The binder covers a patch of the target, a bacterial chalcone-flavonone isomerase family protein, where a strand near the N-terminus lies beside a helical surface. The binder is a nanobody that reaches this patch with CDR2 and CDR3.

Target sequence: MAPLPKNPYLSFTGPAGVVVDLYDLTKPYAYENIFHVKMLAVGSFPSTEETFEKQLEKMGVFKEDLEATKAELAAHFEKTTLPYLFKEDFADKMVAQKAAARTKSKGIGGYRSERGA

Starting nanobody: QVQLVESGGGLVQTGGSLRLSCAASGRTSSIATMGWFRQAPGKEREFVSSIRLLFGGTFYANSVKGRFTISRDNAKNTVYLQMNSLKAEDTAVYYCAAAPRYTYDPEDPKYYDYWGQGTQVTVSS

In silico complex, binder last:
């Protein structure tokens, strides 16, 4: 688990208390004036402790294009991803998907059967 | 803690212009959105305009589009509302509001955490 900056670069408020924070993790390459633009979107939901995470990135960005590139990534995320995070059933689906992934990774003996409630 | 102080209100004749200012102080680095709401006597507070401070981006109520222009001066932590072609229906107390985040519904006052005391705008015929 990588440490995040104390403050997000940008945050969004959705319906029903949903919050999405974008953290700026942009790093320079070894070469001057060339950057790997990287942001982590973290979605928080009142109904669960589980979070949504998605990485946004663009490689090979010149220093003078940094802020424009971050703005474009944030705008694209807002248009394409936030509407799904704001749907009423998203958190429940995310929790179910994460629960299924945990059952698989824990390796339940020689069988992988799930029984309903 | 963020404090908002409006100025620039007053009395103006129909067709005239006024420019409102809203200065923010305190933890202003945490503000992402600033905007204006207004409330006429006996009416509910209604959205007028807002601006996103990081990337720009402006929003206007349909009743003010083309007549009002919102702008910002981030160095002064100040937002302006230029009001042109004023009508009697624009008479109201104008409130500055601020939020720490971008909201999916900028017209809903519940997404704004900080509010000024308001400034009166009166448009006489």
């Amino acid at each position: 688990m990588a440490p995040l900056p104390k403050n997000p670069y940008l945050s969004f408020t959705g319906p029903a208390g949903v919050v999405v924070d974008l953290y700026d993790l942009t790093k320079p390459y070894a070469y001057e004036n060339i950057f790997h633009v990287k942001m982590l979107a973290v979605g928080s939901f009142p109904s669960t402790e589980e979070t949504f995470e998605k990485q946004l990135e663009k490689m090979g960005v010149f220093k003078e294009d940094l802020e424009a590139t971050k703005a474009e990534l944030a705008a694209h995320f807002e248009k394409t991803t936030l509407p799904y995070l704001f749907k009423e059933d998203f958190a429940d689906k995310m929790v179910a998907q994460k629960a299924a992934a945990r059952t698989k990774s824990k390796g339940i003996g020689g069988y992988r059967s799930e029984r309903g409630a | 803690q963020v404090q908002l102080v409006e100025s620039g209100g007053g009395l103006v004749q129909t067709g005239g212009s006024l420019r409102l200012s809203c200065a923010a102080s305190g933890r202003t680095s945490s503000i992402a959105t600033m905007g204006w709401f207004r409330q006429a006597p006996g009416k509910e507070r209604e959205f007028v305009s807002s601006i996103r401070l990081l990337f720009g981006g402006t929003f206007y109520a349909n009743s003010v589009k083309g007549r009002f222009t919102i702008s910002r001066d981030n160095a002064k932590n100040t937002v302006y509302l230029q009001m042109n072609s004023l009508k009697a229906e624009d008479t109201a107390v104008y409130y500055c509001a601020a939020a720490p985040r971008y909201t999916y519904d900028p017209e809903d006052p519940k997404y704004y955490d900080y509010w000024g005391q308001g400034t009166q705008v009166t448009v006489s015929s």

Residues are numbered sequentially along each chain, without an antibody numbering scheme, and every substitution is in the nanobody. All structures and binding outcomes here come from computation, and none from measurement.

The first design makes P106V in CDR3, replacing a proline that has no consistent contact with the target. Set against the starting nanobody, which is the current lead, the variant's predicted affinity comes out far behind. No reliable binding pose emerges, and lost contacts at this position cannot explain that. Proline restricts the backbone, so it may hold CDR3 in a shape that valine does not maintain.

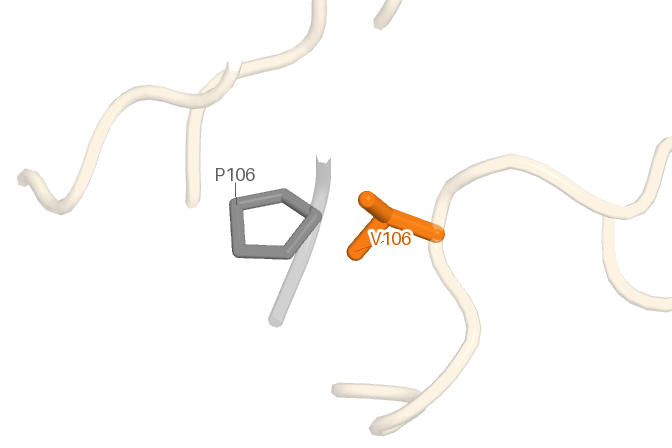
P106V, with no target residue near enough to draw; the close-ups show the old side chain in gray, the new one in orange and target residues in blue. The close-ups each come from a single predicted structure, whose polar contacts are dashed; the description keeps to bonds found in a majority of the models.

R101D changes a CDR3 arginine that lies against the target's S11, F12, T13 and V19. With the current lead as the baseline, it sharply lowers predicted affinity, and the complex has no dependable pose. Aspartate reverses the charge and is much shorter, so it probably cannot stretch across the strand as arginine does.

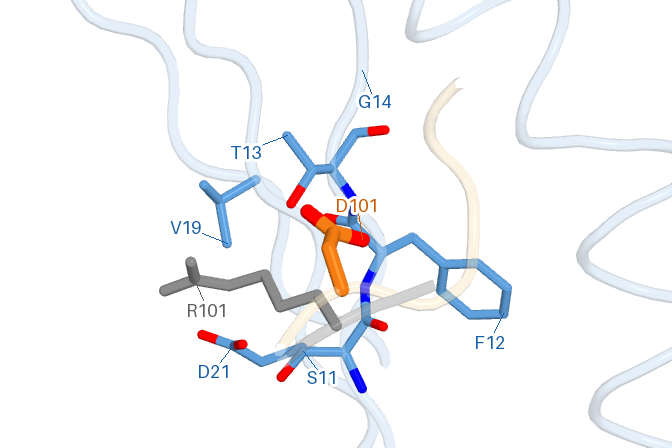
R101D overlaid on the earlier pose, with target S11, F12, T13, G14, V19 and D21.

Next door, Y102N replaces a tyrosine that rests on the target's L10 and F12 while its backbone hydrogen-bonds to the backbone of S11 and T13. The variant's predicted engagement with the target fades badly, leaving its placement uncertain. Asparagine can in principle make the same backbone bonds, which suggests that they need the ring's hydrophobic packing to support them.

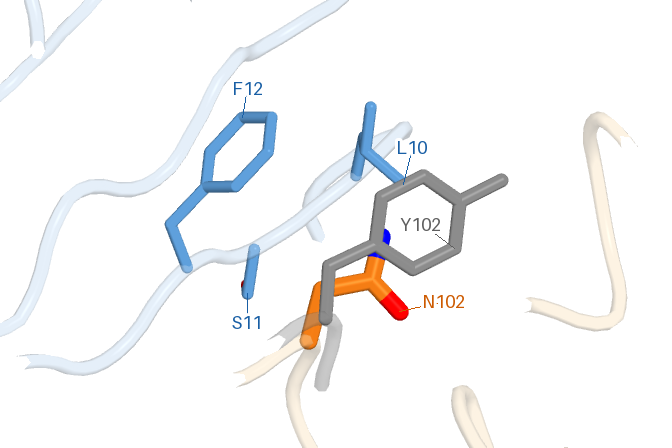
Y102N beside target L10, S11 and F12.

Y102H puts a different ring in place of that tyrosine against the target's L10 and F12. Carrying it, the binder forms a modelled interaction far weaker than that of the current lead, and no convincing pose is found. Histidine is aromatic but smaller and more polar, so it is probably a poor cover for these hydrophobic side chains.

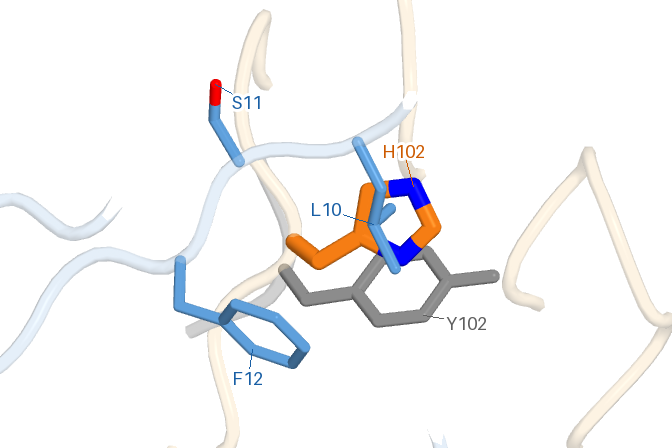
Y102H overlaid on the earlier pose, with target L10, S11 and F12.

In CDR2, F55L alters a phenylalanine that bridges the target's strand residues Y9 and L10 and its helix residues A71 and A74. Predicted binding after this substitution remains comparable to that of the current lead. Of those partners, leucine keeps only A71, so a smaller hydrophobic side chain seems to be enough here. With no gain, the current lead keeps F55.

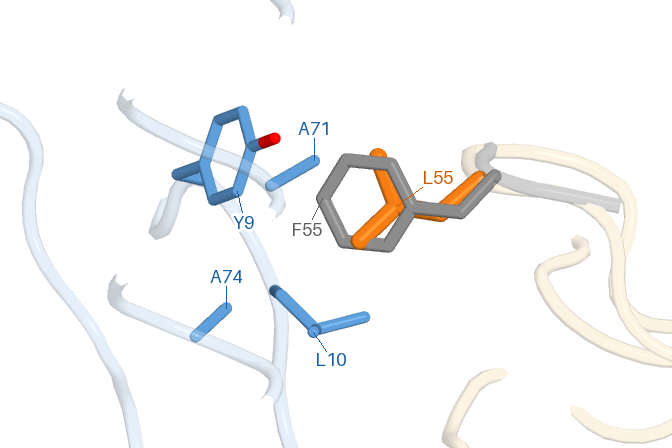
F55L among target Y9, L10, A71 and A74.

L54W enlarges the neighbouring CDR2 residue, a leucine that sits against the target's Y9 and L10. The variant's predicted affinity comes out ahead of the current lead's. The tryptophan itself only grazes L10, but over in CDR3 the binder's T103 gains a hydrogen bond to the target's T13. Local packing does not explain the gain, though the larger side chain may shift how the loops settle on the strand. This design becomes the current lead, and W54 is carried forward.

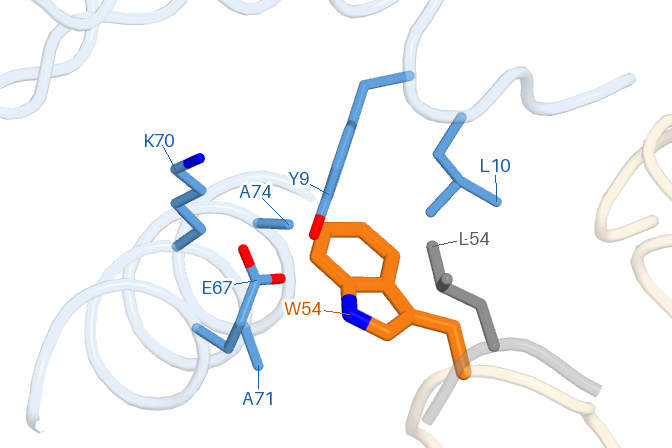
L54W with target Y9, L10, E67, K70, A71 and A74.

W54A trims that tryptophan, with its light touch on the target's L10, down to a methyl group. Relative to the current lead, this greatly lowers predicted affinity, and the binder has no well-defined position on the target. Since both leucine and tryptophan support a pose, hydrophobic bulk here probably matters more than the slight contact suggests.

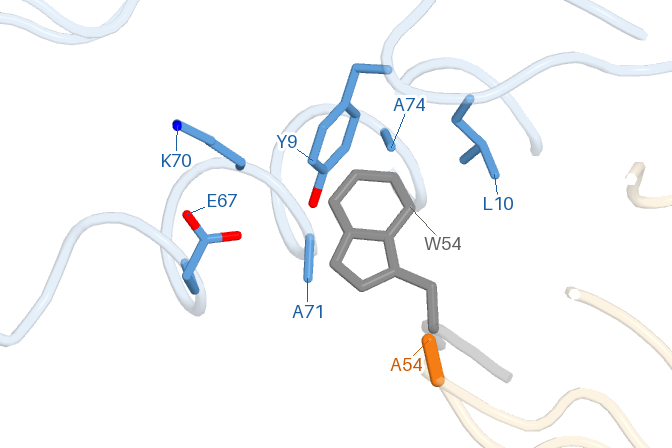
W54A with target Y9, L10, E67, K70, A71 and A74.

R101L returns to the arginine lying across the target's S11, F12, T13 and V19, this time with a hydrophobic replacement. Predicted engagement falls far below that of the current lead, with no trustworthy pose. Taken with R101D, this suggests that the problem goes beyond adding a negative charge. The site seems to need arginine's reach, its charged tip, or both.

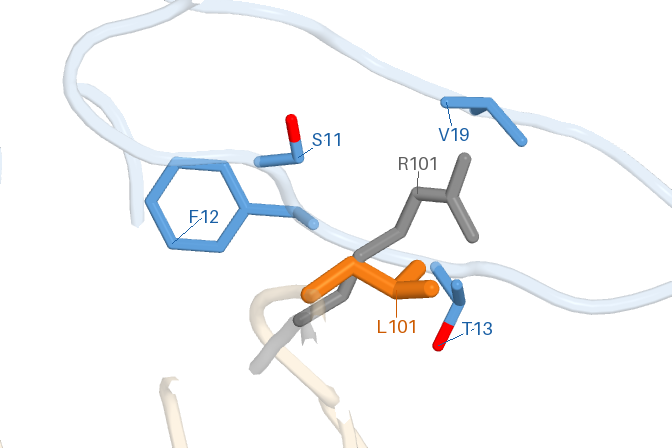
R101L overlaid on the earlier pose, with target S11, F12, T13 and V19.

R52H replaces the CDR2 arginine that forms a salt bridge with E78 on the target's helix. With histidine there, the binder's computed interaction is much weaker than that of the current lead, and its placement is unresolved. Histidine is shorter and mostly uncharged at neutral pH, so losing the charge pair is the likely cause.

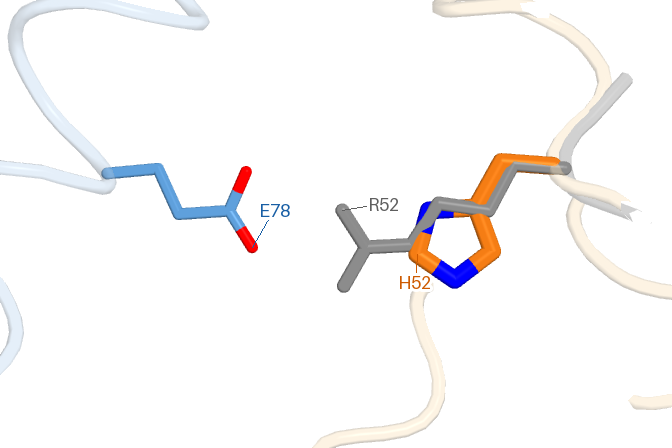
R52H overlaid on the earlier pose, with target E78.

W54D puts a small acidic residue where tryptophan brushes the target's L10. Predicted binding deteriorates steeply from the current lead, and no reliable pose is obtained. Like alanine, aspartate lacks the hydrophobic bulk this position appears to want. Its charge may add a penalty near the target's E67, but the alanine result shows that a large drop can occur without it.

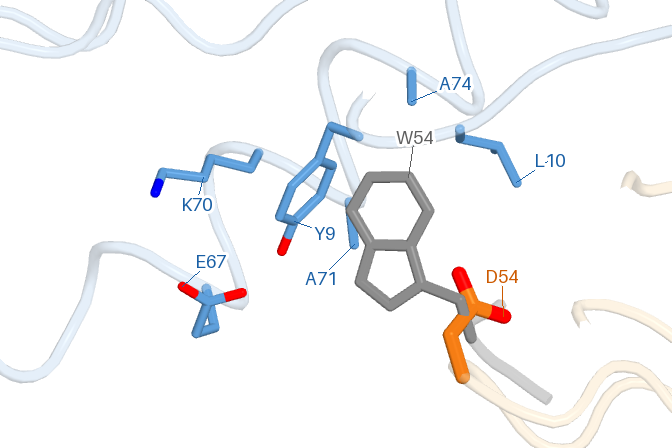
W54D overlaid on the earlier pose, with target Y9, L10, E67, K70, A71 and A74.

Y104T changes a CDR3 tyrosine that shares a backbone hydrogen bond with the target's T13 and leans on G14, P15 and F86. Against the current lead, the variant's expected affinity comes out far behind, without a credible pose. Glycine, proline and phenylalanine offer a good surface for a flat ring, and threonine is probably too short to span it.

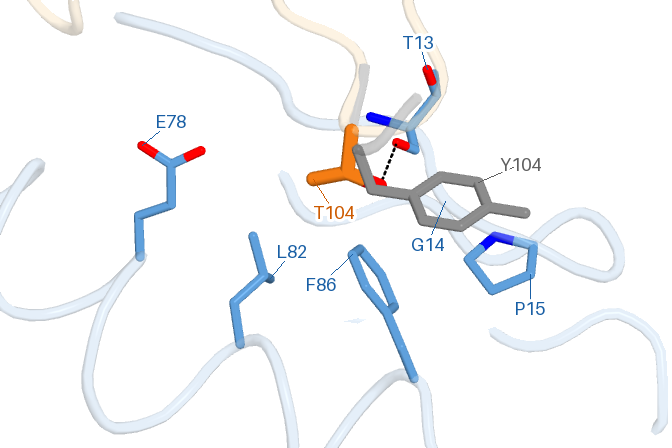
Y104T with target T13, G14, P15, E78, L82 and F86.

Y102H is now tried with W54 present, where the tyrosine still covers the target's L10 and F12 and pairs with the backbone of S11 and T13. Taking the current lead as the baseline, it lowers predicted affinity by a wide margin, again with no clear pose. Whatever W54 contributes does not appear to compensate for a smaller, more polar ring.

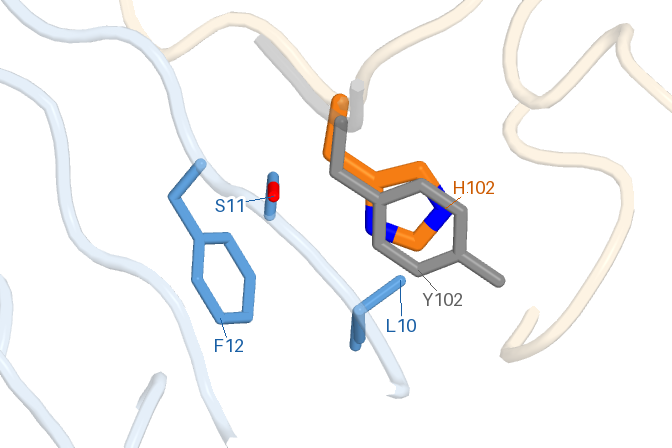
Y102H in the W54 background, beside target L10, S11 and F12.

F55N replaces the phenylalanine that, in the current lead, nestles against the target's L10, A71, A74 and A75. The variant's modelled engagement fades dramatically, and its position on the target becomes uncertain. Leucine is tolerated here, albeit in the L54 background, and asparagine is not far from it in size. Polarity is therefore the likely problem, since these nonpolar side chains offer an amide no hydrogen-bonding partner.

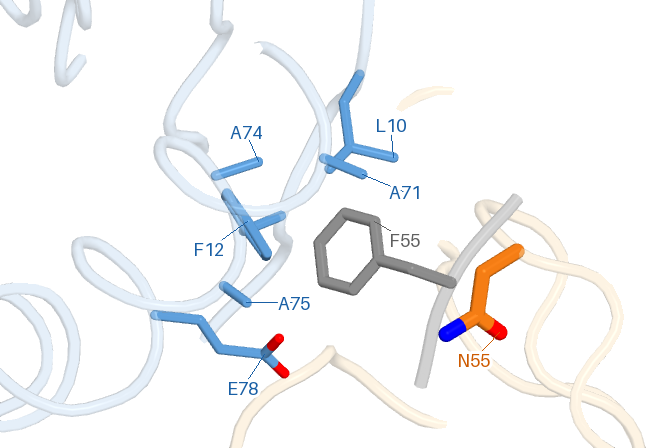
F55N among target L10, F12, A71, A74, A75 and E78.

Y102E swaps the tyrosine over the target's L10 and F12 for an acidic side chain. Carrying it, the binder has a predicted interaction far weaker than that of the current lead, with no dependable pose. Burying a carboxylate against hydrophobic residues is costly. Asparagine, histidine and glutamate all point to the same inference, that this spot needs a large and mostly nonpolar surface.

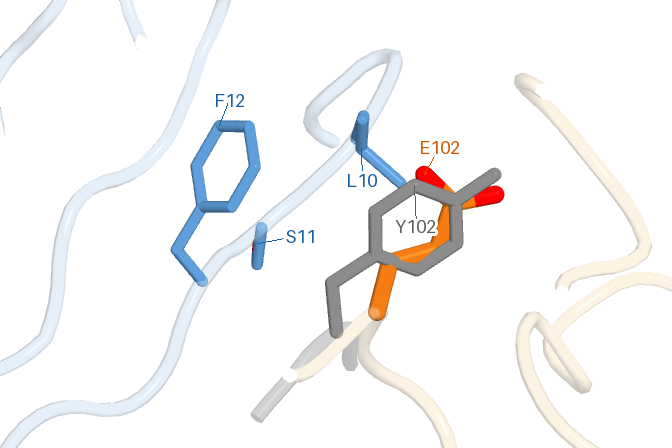
Y102E overlaid on the earlier pose, with target L10, S11 and F12.

T33S removes a methyl group from a CDR1 threonine that makes no regular contact with the target. Predicted binding improves over the current lead. Serine makes no regular contact either, so direct interactions do not account for the gain. The smaller residue may give the neighbouring loops room to settle, though that is a guess. The substitution is kept.

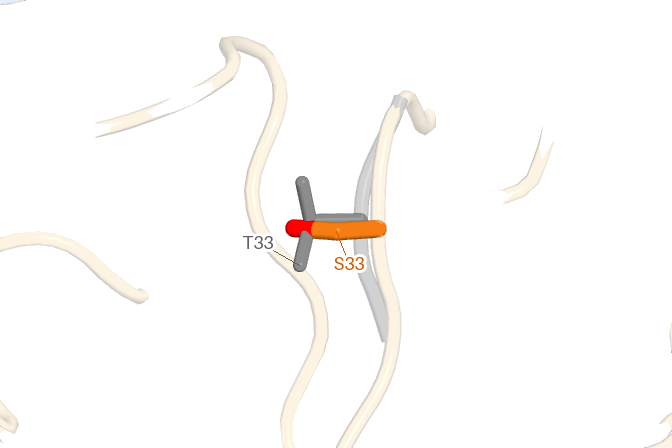
T33S, with no target residue near enough to draw.

The best design overall carries L54W and T33S. Its predicted binding is far better than that of the starting nanobody, although the modelled interface is only moderately certain.

Best design: QVQLVESGGGLVQTGGSLRLSCAASGRTSSIASMGWFRQAPGKEREFVSSIRLWFGGTFYANSVKGRFTISRDNAKNTVYLQMNSLKAEDTAVYYCAAAPRYTYDPEDPKYYDYWGQGTQVTVSS

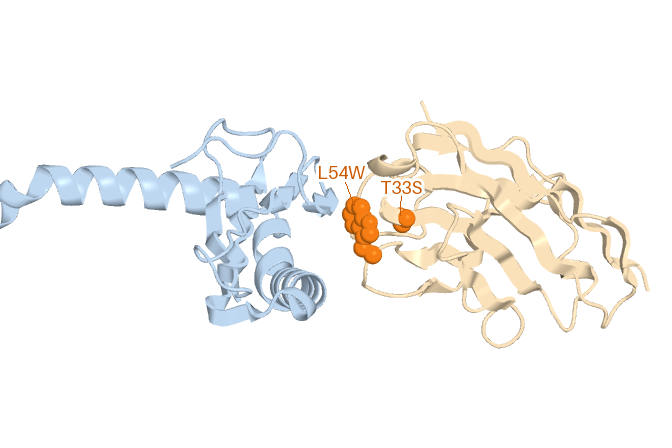
The whole final complex, with the target in pale blue, the nanobody in pale orange and the side chains that differ from the start as orange spheres.

For this target, the predictions favor a binder that runs CDR3 along the strand from L10 to P15, pairing backbone to backbone and covering the nearby hydrophobic surface. That means tyrosine at binder position 102 over the target's L10 and F12, tyrosine at 104 over G14, P15 and F86, and arginine at 101 reaching across the strand to V19. The binder's T103 and Y111 also contact the target's T13, but neither is tested by substitution.

In CDR2, the predictions favor arginine at 52 to pair with the target's E78, and large hydrophobic residues at 54 and 55. Tryptophan does best of those tried at 54 and lies against the target's Y9 and L10 in the best design. At 55, facing the helix alanines, phenylalanine and leucine perform about equally where they are compared. Away from direct contact, proline at 106 and serine at 33 are preferred. The substitutions to avoid, by these predictions, are those that shorten either arginine, put small, polar or acidic side chains at 54, 55, 102 or 104, or trade P106 for valine.